A nanobody against an archaeal AsnC/Lrp ligand-binding domain

The target, an archaeal transcription regulator AsnC/Lrp ligand binding domain-containing protein: MPLAFLLLNVKPGKEEDVLKALAEIKEVKEAHRVYGVYDTLVKVQADTMENLKSILNNRVKRIENITSVVSLIVTSG

The starting binder, a 114-residue nanobody (VHH): QVQLQESGGGLVQAGGSLRLSCAASGSIGREDAMGWYRQAPGKQREFVAISIGGIDLYAGSVKGRFTISRDNAKNTVYLQMNSLEPEDTAVYYCNVYRGDDEYWGQGTQVTVSA

Computed backbone of the complex, before any changes:
């Protein structure tokens, strides 16, 4: 299954709201508050690359209070 | 396929340190995503740290105490664990993401006594 990691920064104080919104997306398999240059790590898996990109662009990126997103798509070489 | 072998676990007093190693078979040491999870008895496996795309990220419970690092020439990821607390007692697993697949080691036991 196509897999991506999303590295998010979230508006201070809104981290739990973002985690709750992520939990409503079935393709989000893990979501963690983390420490480093990003504050949220998300693991997303979908059945096709097209669906993966749709989840990223139409669901995750539309969640309020996300201030930046880096998508790292893990693909077969 | 990838085979992962953790080592470096053991018994340590609170406040002590351990360094875990995870050696990967094959050419996986160039993978961008390698991480550590842990599982205490009766609990679900929890995220500890990940190294991905040159970025290291940590769970809040280990911030400032644990450091992930990697040696790509040896296909090995490390977890330096300092200021250990009894709550860090768990089986520690390394994992690697390659292609669409997720590979896991067998785990190494870390026990922190009060």
């Amino acid at each position: 299954m196509p897999l991506a990691f999303l590295l998010l920064n979230v508006k201070p104080g809104k981290e739990e709201d973002v985690l709750k919104a992520l939990a409503e997306i079935k393709e989000v398999k893990e979501a963690h508050r983390v420490y480093g240059v990003y504050d949220t790590l998300v693991k997303v898996q979908a059945d096709t690359m097209e669906n993966l990109k749709s989840i990223l662009n139409n669901r995750v990126k539309r969640i309020e209070n996300i201030t930046s997103v880096v998508s790292l798509i893990v693909t077969s070489g | 396929q990838v085979q992962l072998q953790e080592s470096g676990g053991g018994l340590v007093q609170a406040g002590g340190s351990l360094r875990l190693s995870c050696a990967a078979s094959g050419s996986i040491g160039r993978e961008d995503a390698m991480g550590w999870y842990r599982q205490a008895p009766g609990k679900q496996r929890e995220f500890v740290a990940i190294s991905i795309g040159g970025i290291d990220l940590y769970a809040g419970s280990v911030k400032g105490r644990f450091t992930i690092s990697r040696d790509n020439a040896k296909n090995t990821v490390y977890l330096q664990m300092n200021s250990l607390e009894p709550e860090d007692t768990a089986v520690y697993y390394c994992n690697v993401y390659r292609g669409d697949d997720e590979y896991w080691g067998q785990g190494t036991q870390v026990t922190v006594s009060a």

The site is a largely hydrophobic face of the target's β-strands, including Leu3, Phe5, Leu7, Val34, Leu41 and Leu72, together with the loop around Tyr38 and both chain ends. The binder's CDR2 and framework Phe47 cover much of it, while CDR3 reaches the target's Lys43 and termini. Numbering is sequential along each chain and follows no antibody scheme.

All structures and binding outcomes here are computed, not measured. Each design makes replacements in the incumbent, the best binder so far.

1. Gly99Trp/Asp100Ser alters CDR3, where Gly99 grazes target Val74, Thr75 and Ser76, and Asp100 rests on target Met1. With the pair introduced, predicted affinity holds about steady, and the starting design remains the incumbent. Trp99 lies against target Ser76 and Gly77, and Ser100 hydrogen-bonds to the backbone of target Met1, with no evident net benefit.

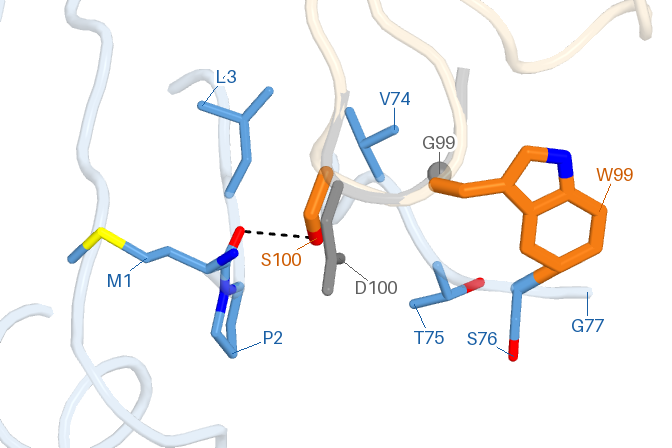
Gly99Trp/Asp100Ser, with old side chains in gray, new ones in orange, and target residues including Met1, Ser76 and Gly77 in blue. Only one of the repeated predictions is pictured each time, with dashes for its possible hydrogen bonds; the description keeps to bonds found in a majority of the models.

2. Tyr58Arg/Gly99Leu changes the same glycine and a CDR2 residue whose backbone hydrogen-bonds to that of target Tyr35. The pair is predicted to make the nanobody bind worse and is dropped. Arg58 keeps the backbone bond and Leu99 meets target Ser76, so the contacts neither explain the loss nor assign it to either replacement.

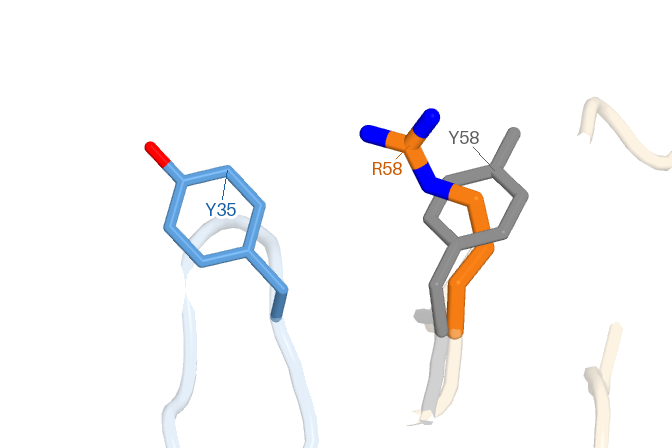
Tyr58Arg beside target Tyr35.

3. Ile52Phe/Gly99Tyr replaces the lightly engaged glycine and CDR2's Ile52, which sits on target Phe5 and Leu72. This variant is modelled as a weaker binder than the incumbent. Phe52 adds target Val74 and Tyr99 covers target Val74 through Ser76, but binder Ile55 loses target Tyr38 and binder Asp100 loses target Met1. The added bulk may displace neighboring contacts, though neither ring is tested alone.

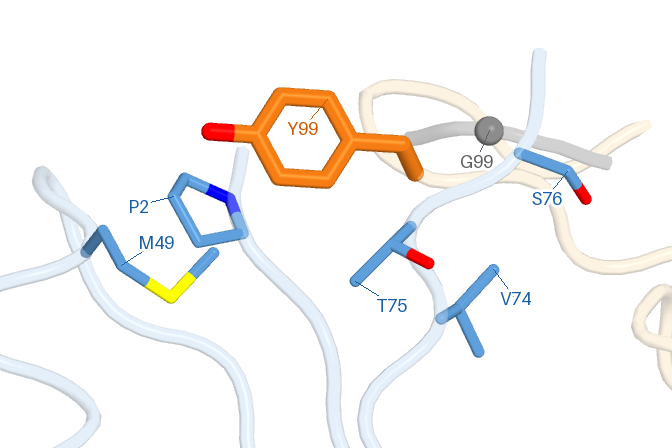
Gly99Tyr with target Pro2, Met49, Val74, Thr75 and Ser76.

4. Ile55Pro replaces a CDR2 side chain nestled against target Leu7, Val37 and Tyr38. As a result, predicted affinity is lost. Of those partners, proline keeps only Val37, and binder Leu57 comes off target Val34 and Gly36. Binder Ile52 gains target Leu7 and binder Asp100 gains a backbone bond with target Met1, apparently without compensating. Proline's constrained backbone may reseat CDR2 unfavorably here.

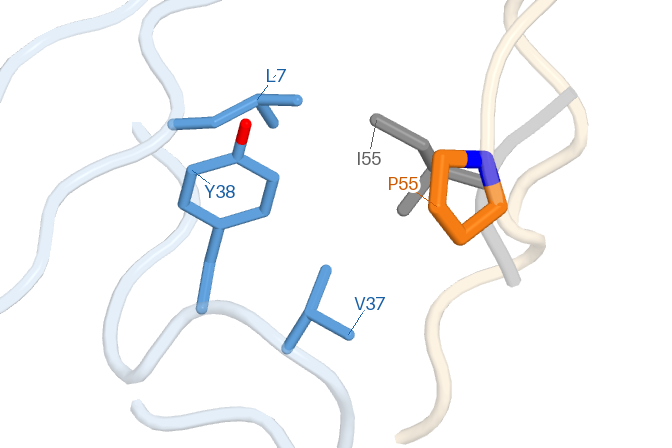
Ile55Pro with target Leu7, Val37 and Tyr38.

5. Tyr97Leu removes a CDR3 ring lying across target Leu3, Phe5 and Lys43. Per the model, it probably impairs recognition of the target. Leucine keeps the hydrophobic partners but no longer reaches that lysine, suggesting that tyrosine's length or polar tip matters.

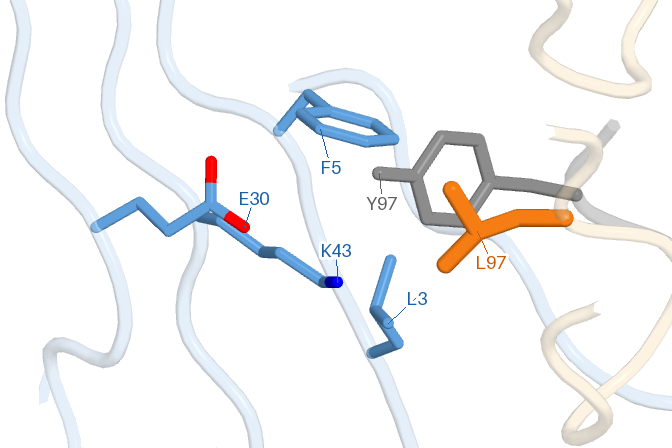
Tyr97Leu with target Leu3, Phe5, Glu30 and Lys43.

6. Tyr58Phe/Arg98Lys is evaluated next: Tyr58 pairs with the backbone of target Tyr35, and CDR3's Arg98 only brushes target Val74. The resulting binder is predicted to be about as tight as the incumbent and is not kept. Phe58 preserves the backbone bond and Lys98 makes no persistent contact, so the hydroxyl and guanidinium both seem dispensable.

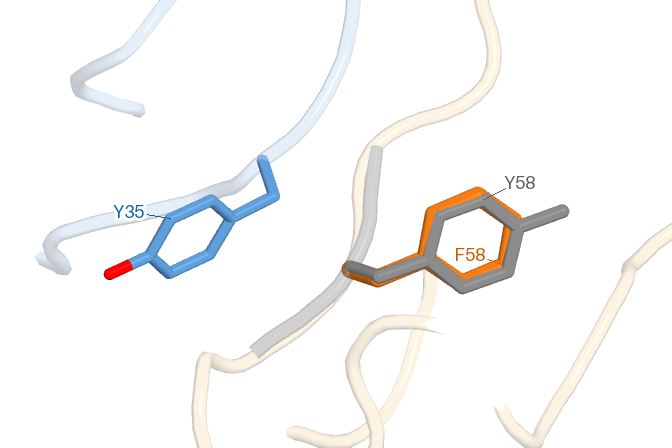
Tyr58Phe beside target Tyr35.

7. Ile55Gly removes the side chain touching target Leu7, Val37 and Tyr38. With glycine introduced, computed affinity falls. Gly55 has no lasting contact with the target. Taken with the proline result, this suggests that isoleucine supplies both useful hydrophobic packing and a suitable loop shape.

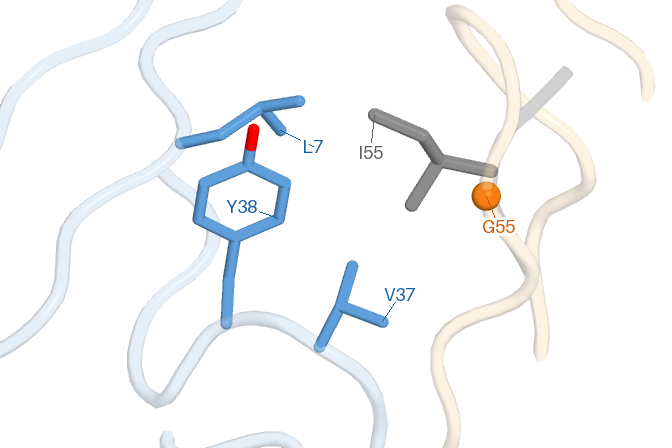
Ile55Gly with target Leu7, Val37 and Tyr38.

8. Gly99Thr adds a small branched side chain where glycine skims target Val74, Thr75 and Ser76. It makes no appreciable difference to predicted binding, and the incumbent stays. Threonine grazes the same residues and target Leu3, probably burying too little surface to matter.

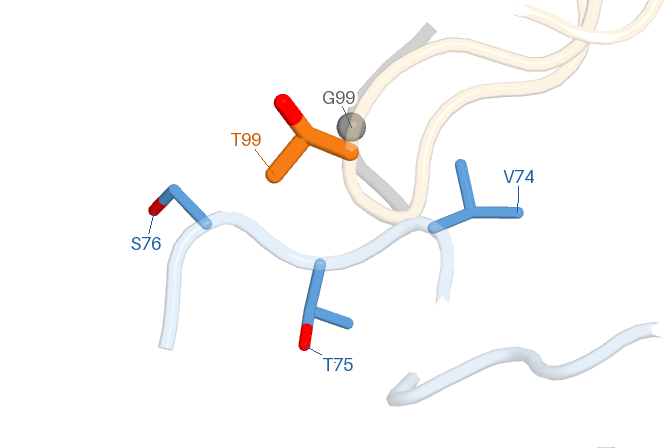
Gly99Thr with target Val74, Thr75 and Ser76.

9. Leu57Phe enlarges a CDR2 residue resting on target Val34, Gly36 and Tyr38. The variant is a weaker predicted binder than the incumbent. Phe57 keeps target Val34 and reaches Leu7 but gives up Gly36 and Tyr38, and binder Ile55 also loses target Tyr38. The ring seems to fit this target loop less well than leucine.

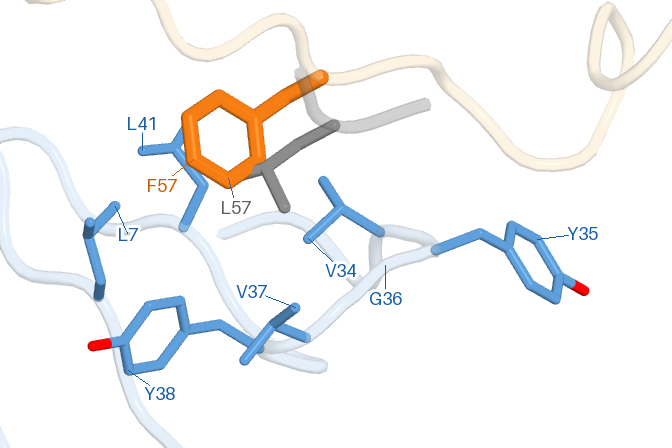
Leu57Phe with target Leu7, Val34 through Tyr38, and Leu41.

10. Gly99Gln puts a longer polar side chain at the glycine's glancing contact with target Val74, Thr75 and Ser76. Modelled affinity is essentially neither gained nor lost, so glycine stays. Glutamine touches those residues just as lightly, as one might expect at the rim of an interface.

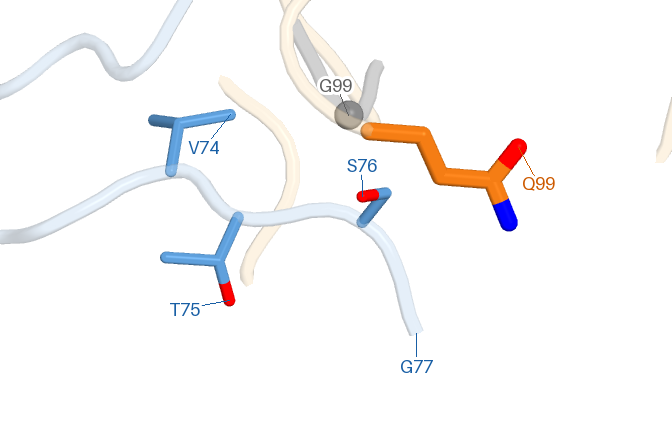
Gly99Gln with target Val74 through Gly77.

11. Ile50Met/Leu57Tyr alters CDR2, where Ile50 contacts target Phe5 and Leu41, and Leu57 contacts target Val34, Gly36 and Tyr38. The model suggests that the pair impairs recognition. Both new residues keep those partners and Tyr57 adds target Leu7, but binder Ile55 again loses target Tyr38. Crowding by a ring at position 57 would fit design 9 too, although methionine may contribute.

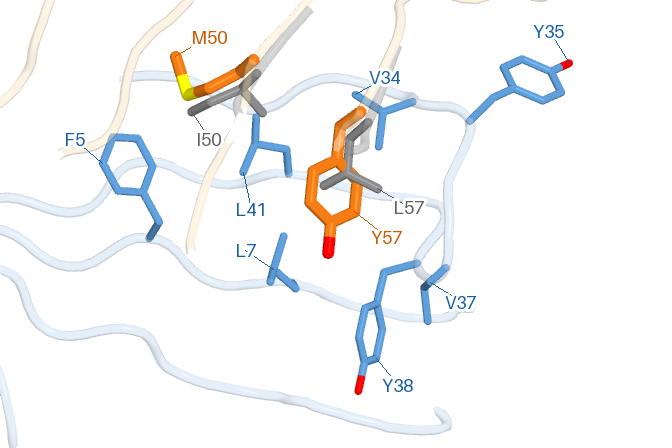
Ile50Met/Leu57Tyr with target residues including Phe5, Leu7, Val34, Tyr38 and Leu41.

12. Arg98Tyr is under evaluation here, at a CDR3 position in marginal contact with target Val74. The result is computed to bind about as tightly as the incumbent, which stays. Tyrosine also just brushes that valine, so this side chain probably contributes little.

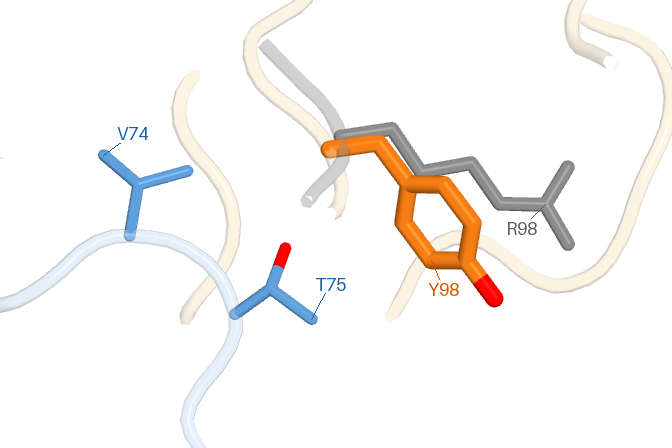
Arg98Tyr with target Val74 and Thr75.

13. Asp100Tyr replaces the CDR3 carboxylate resting on target Met1. With tyrosine introduced, predicted affinity rises, and this design becomes the incumbent. Tyr100 packs against target Met1, Pro2 and Val74, and its backbone hydrogen-bonds to target Gln45, although binder Ile50 loses target Phe5. An aromatic ring probably suits the nonpolar patch between the target's termini better than a short, charged side chain.

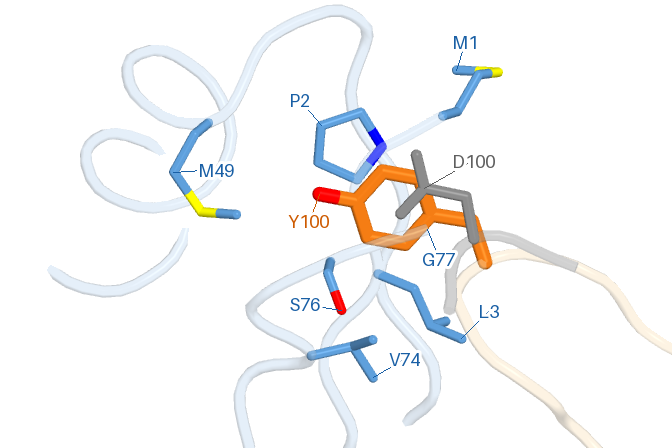
Asp100Tyr with target residues including Met1, Pro2 and Val74.

14. Ala33Gly/Tyr97Phe trims CDR1's Ala33, which touches target Phe5, and Tyr97, which lies on target Leu3, Phe5 and Lys43 and now also hydrogen-bonds to that lysine. The pair is predicted to make the nanobody bind far worse. Gly33 loses its contact, Phe97 keeps the packing without the hydrogen bond, and binder Tyr100 slips off target Val74. The missing methyl, the missing hydroxyl or both could be responsible.

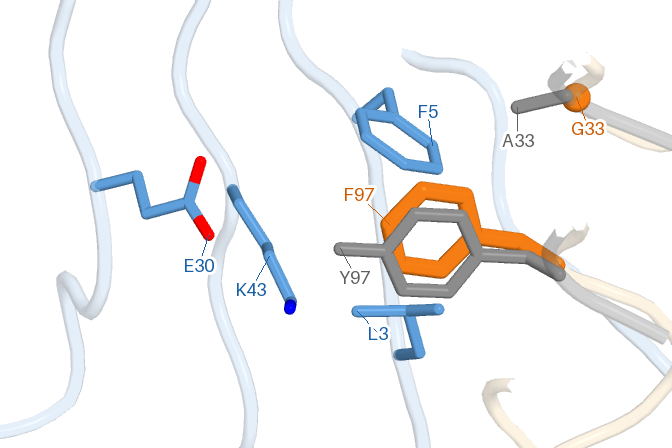
Ala33Gly/Tyr97Phe with target Leu3, Phe5, Glu30 and Lys43.

15. Tyr58Ala/Tyr100Trp changes the backbone partner of target Tyr35 and the ring on target Met1, Pro2 and Val74. This variant is a stronger predicted binder than the incumbent, and both replacements carry forward. Trp100 lacks the bond to target Gln45, but extends the packing to target Thr75 and Ser76 and hydrogen-bonds to the backbone of target Val74. Ala58 keeps its backbone bond, binder Gly60 gains one with target Arg33, and binder Ile50 and Ile55 regain target Phe5 and Leu7, respectively. The broad indole with its NH donor is a plausible cause, but the smaller residue at 58 may also let the backbones settle together.

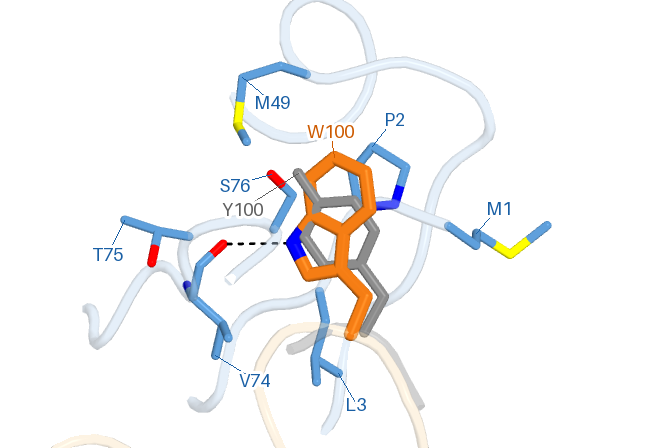
Tyr100Trp with target residues including Met1, Pro2, Val74, Thr75 and Ser76.

16. Glu102Asp shortens the CDR3 residue that forms a salt bridge with target Lys43. The replacement costs predicted affinity and is dropped. Aspartate carries the same charge but holds no stable contact, probably because it falls a methylene short.

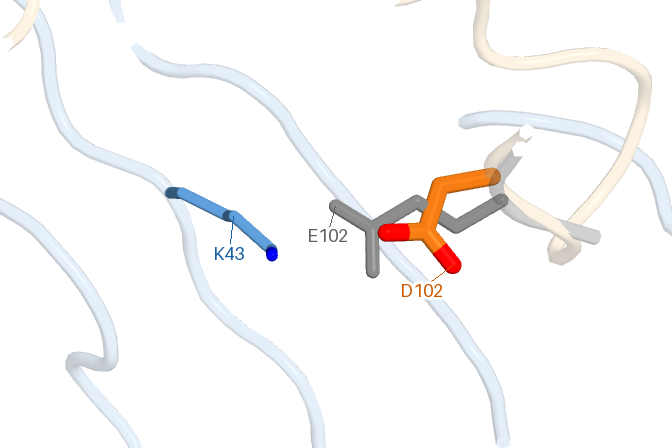
Glu102Asp beside target Lys43.

17. Ile55Pro/Trp100Ser replaces the isoleucine on target Leu7 and Tyr38 and the indole spanning the target's termini. Per the model, the pair probably impairs recognition severely. Ser100 touches only target Met1, hydrogen-bonding to its backbone. Pro55 keeps its predecessor's partners this time, while target Leu41 passes from binder Ile50 to binder Leu57. Losing the indole is the likelier main cause, though proline alone is also unfavorable in design 4.

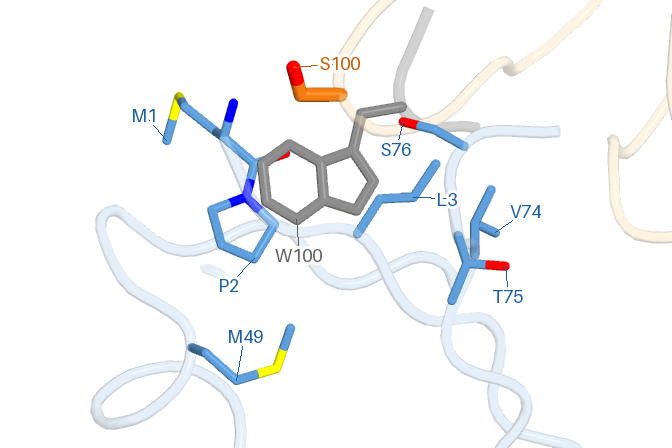
Trp100Ser with target residues including Met1, Pro2, Val74, Thr75 and Ser76.

The best overall is design 15, which differs from the start by Tyr58Ala/Asp100Trp. It is predicted to bind far better than the starting nanobody, with a confidently modelled interface.

Its sequence: QVQLQESGGGLVQAGGSLRLSCAASGSIGREDAMGWYRQAPGKQREFVAISIGGIDLAAGSVKGRFTISRDNAKNTVYLQMNSLEPEDTAVYYCNVYRGWDEYWGQGTQVTVSA

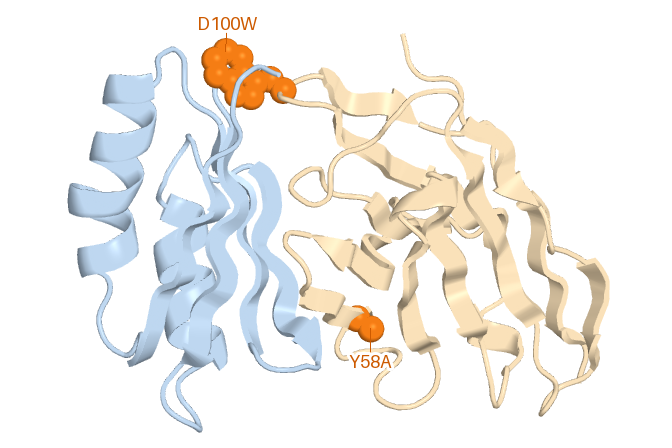
The final complex, with the target in pale blue, the binder in pale orange, and the side chains of Tyr58Ala/Asp100Trp as orange spheres.

For this target, the predictions favor a close hydrophobic fit over the strands, supplied by binder Ala33, Phe47, Ile50, Ile52, Ile55 and Leu57. Branched aliphatic side chains suit CDR2. Proline or glycine at 55 and phenylalanine at 57 each fare worse alone, while Gly33, Met50, Phe52 and Tyr57 are suspect only as members of unfavorable pairs. Binder positions 58 and 60 bond through their backbones to target Tyr35 and Arg33, and alanine suffices at 58. Framework Tyr37 and Lys63 meet target Glu30 and Tyr35 but, like Phe47, go untested.

In CDR3, the predictions favor a large aromatic at 100 to bridge the target's termini, with tryptophan in the best design. They also favor Tyr97 and Glu102, both long enough to engage target Lys43. Binder positions 98 and 99 show no predicted gain from the replacements tried, whereas shortening the side chains at 97, 100 or 102 is best avoided.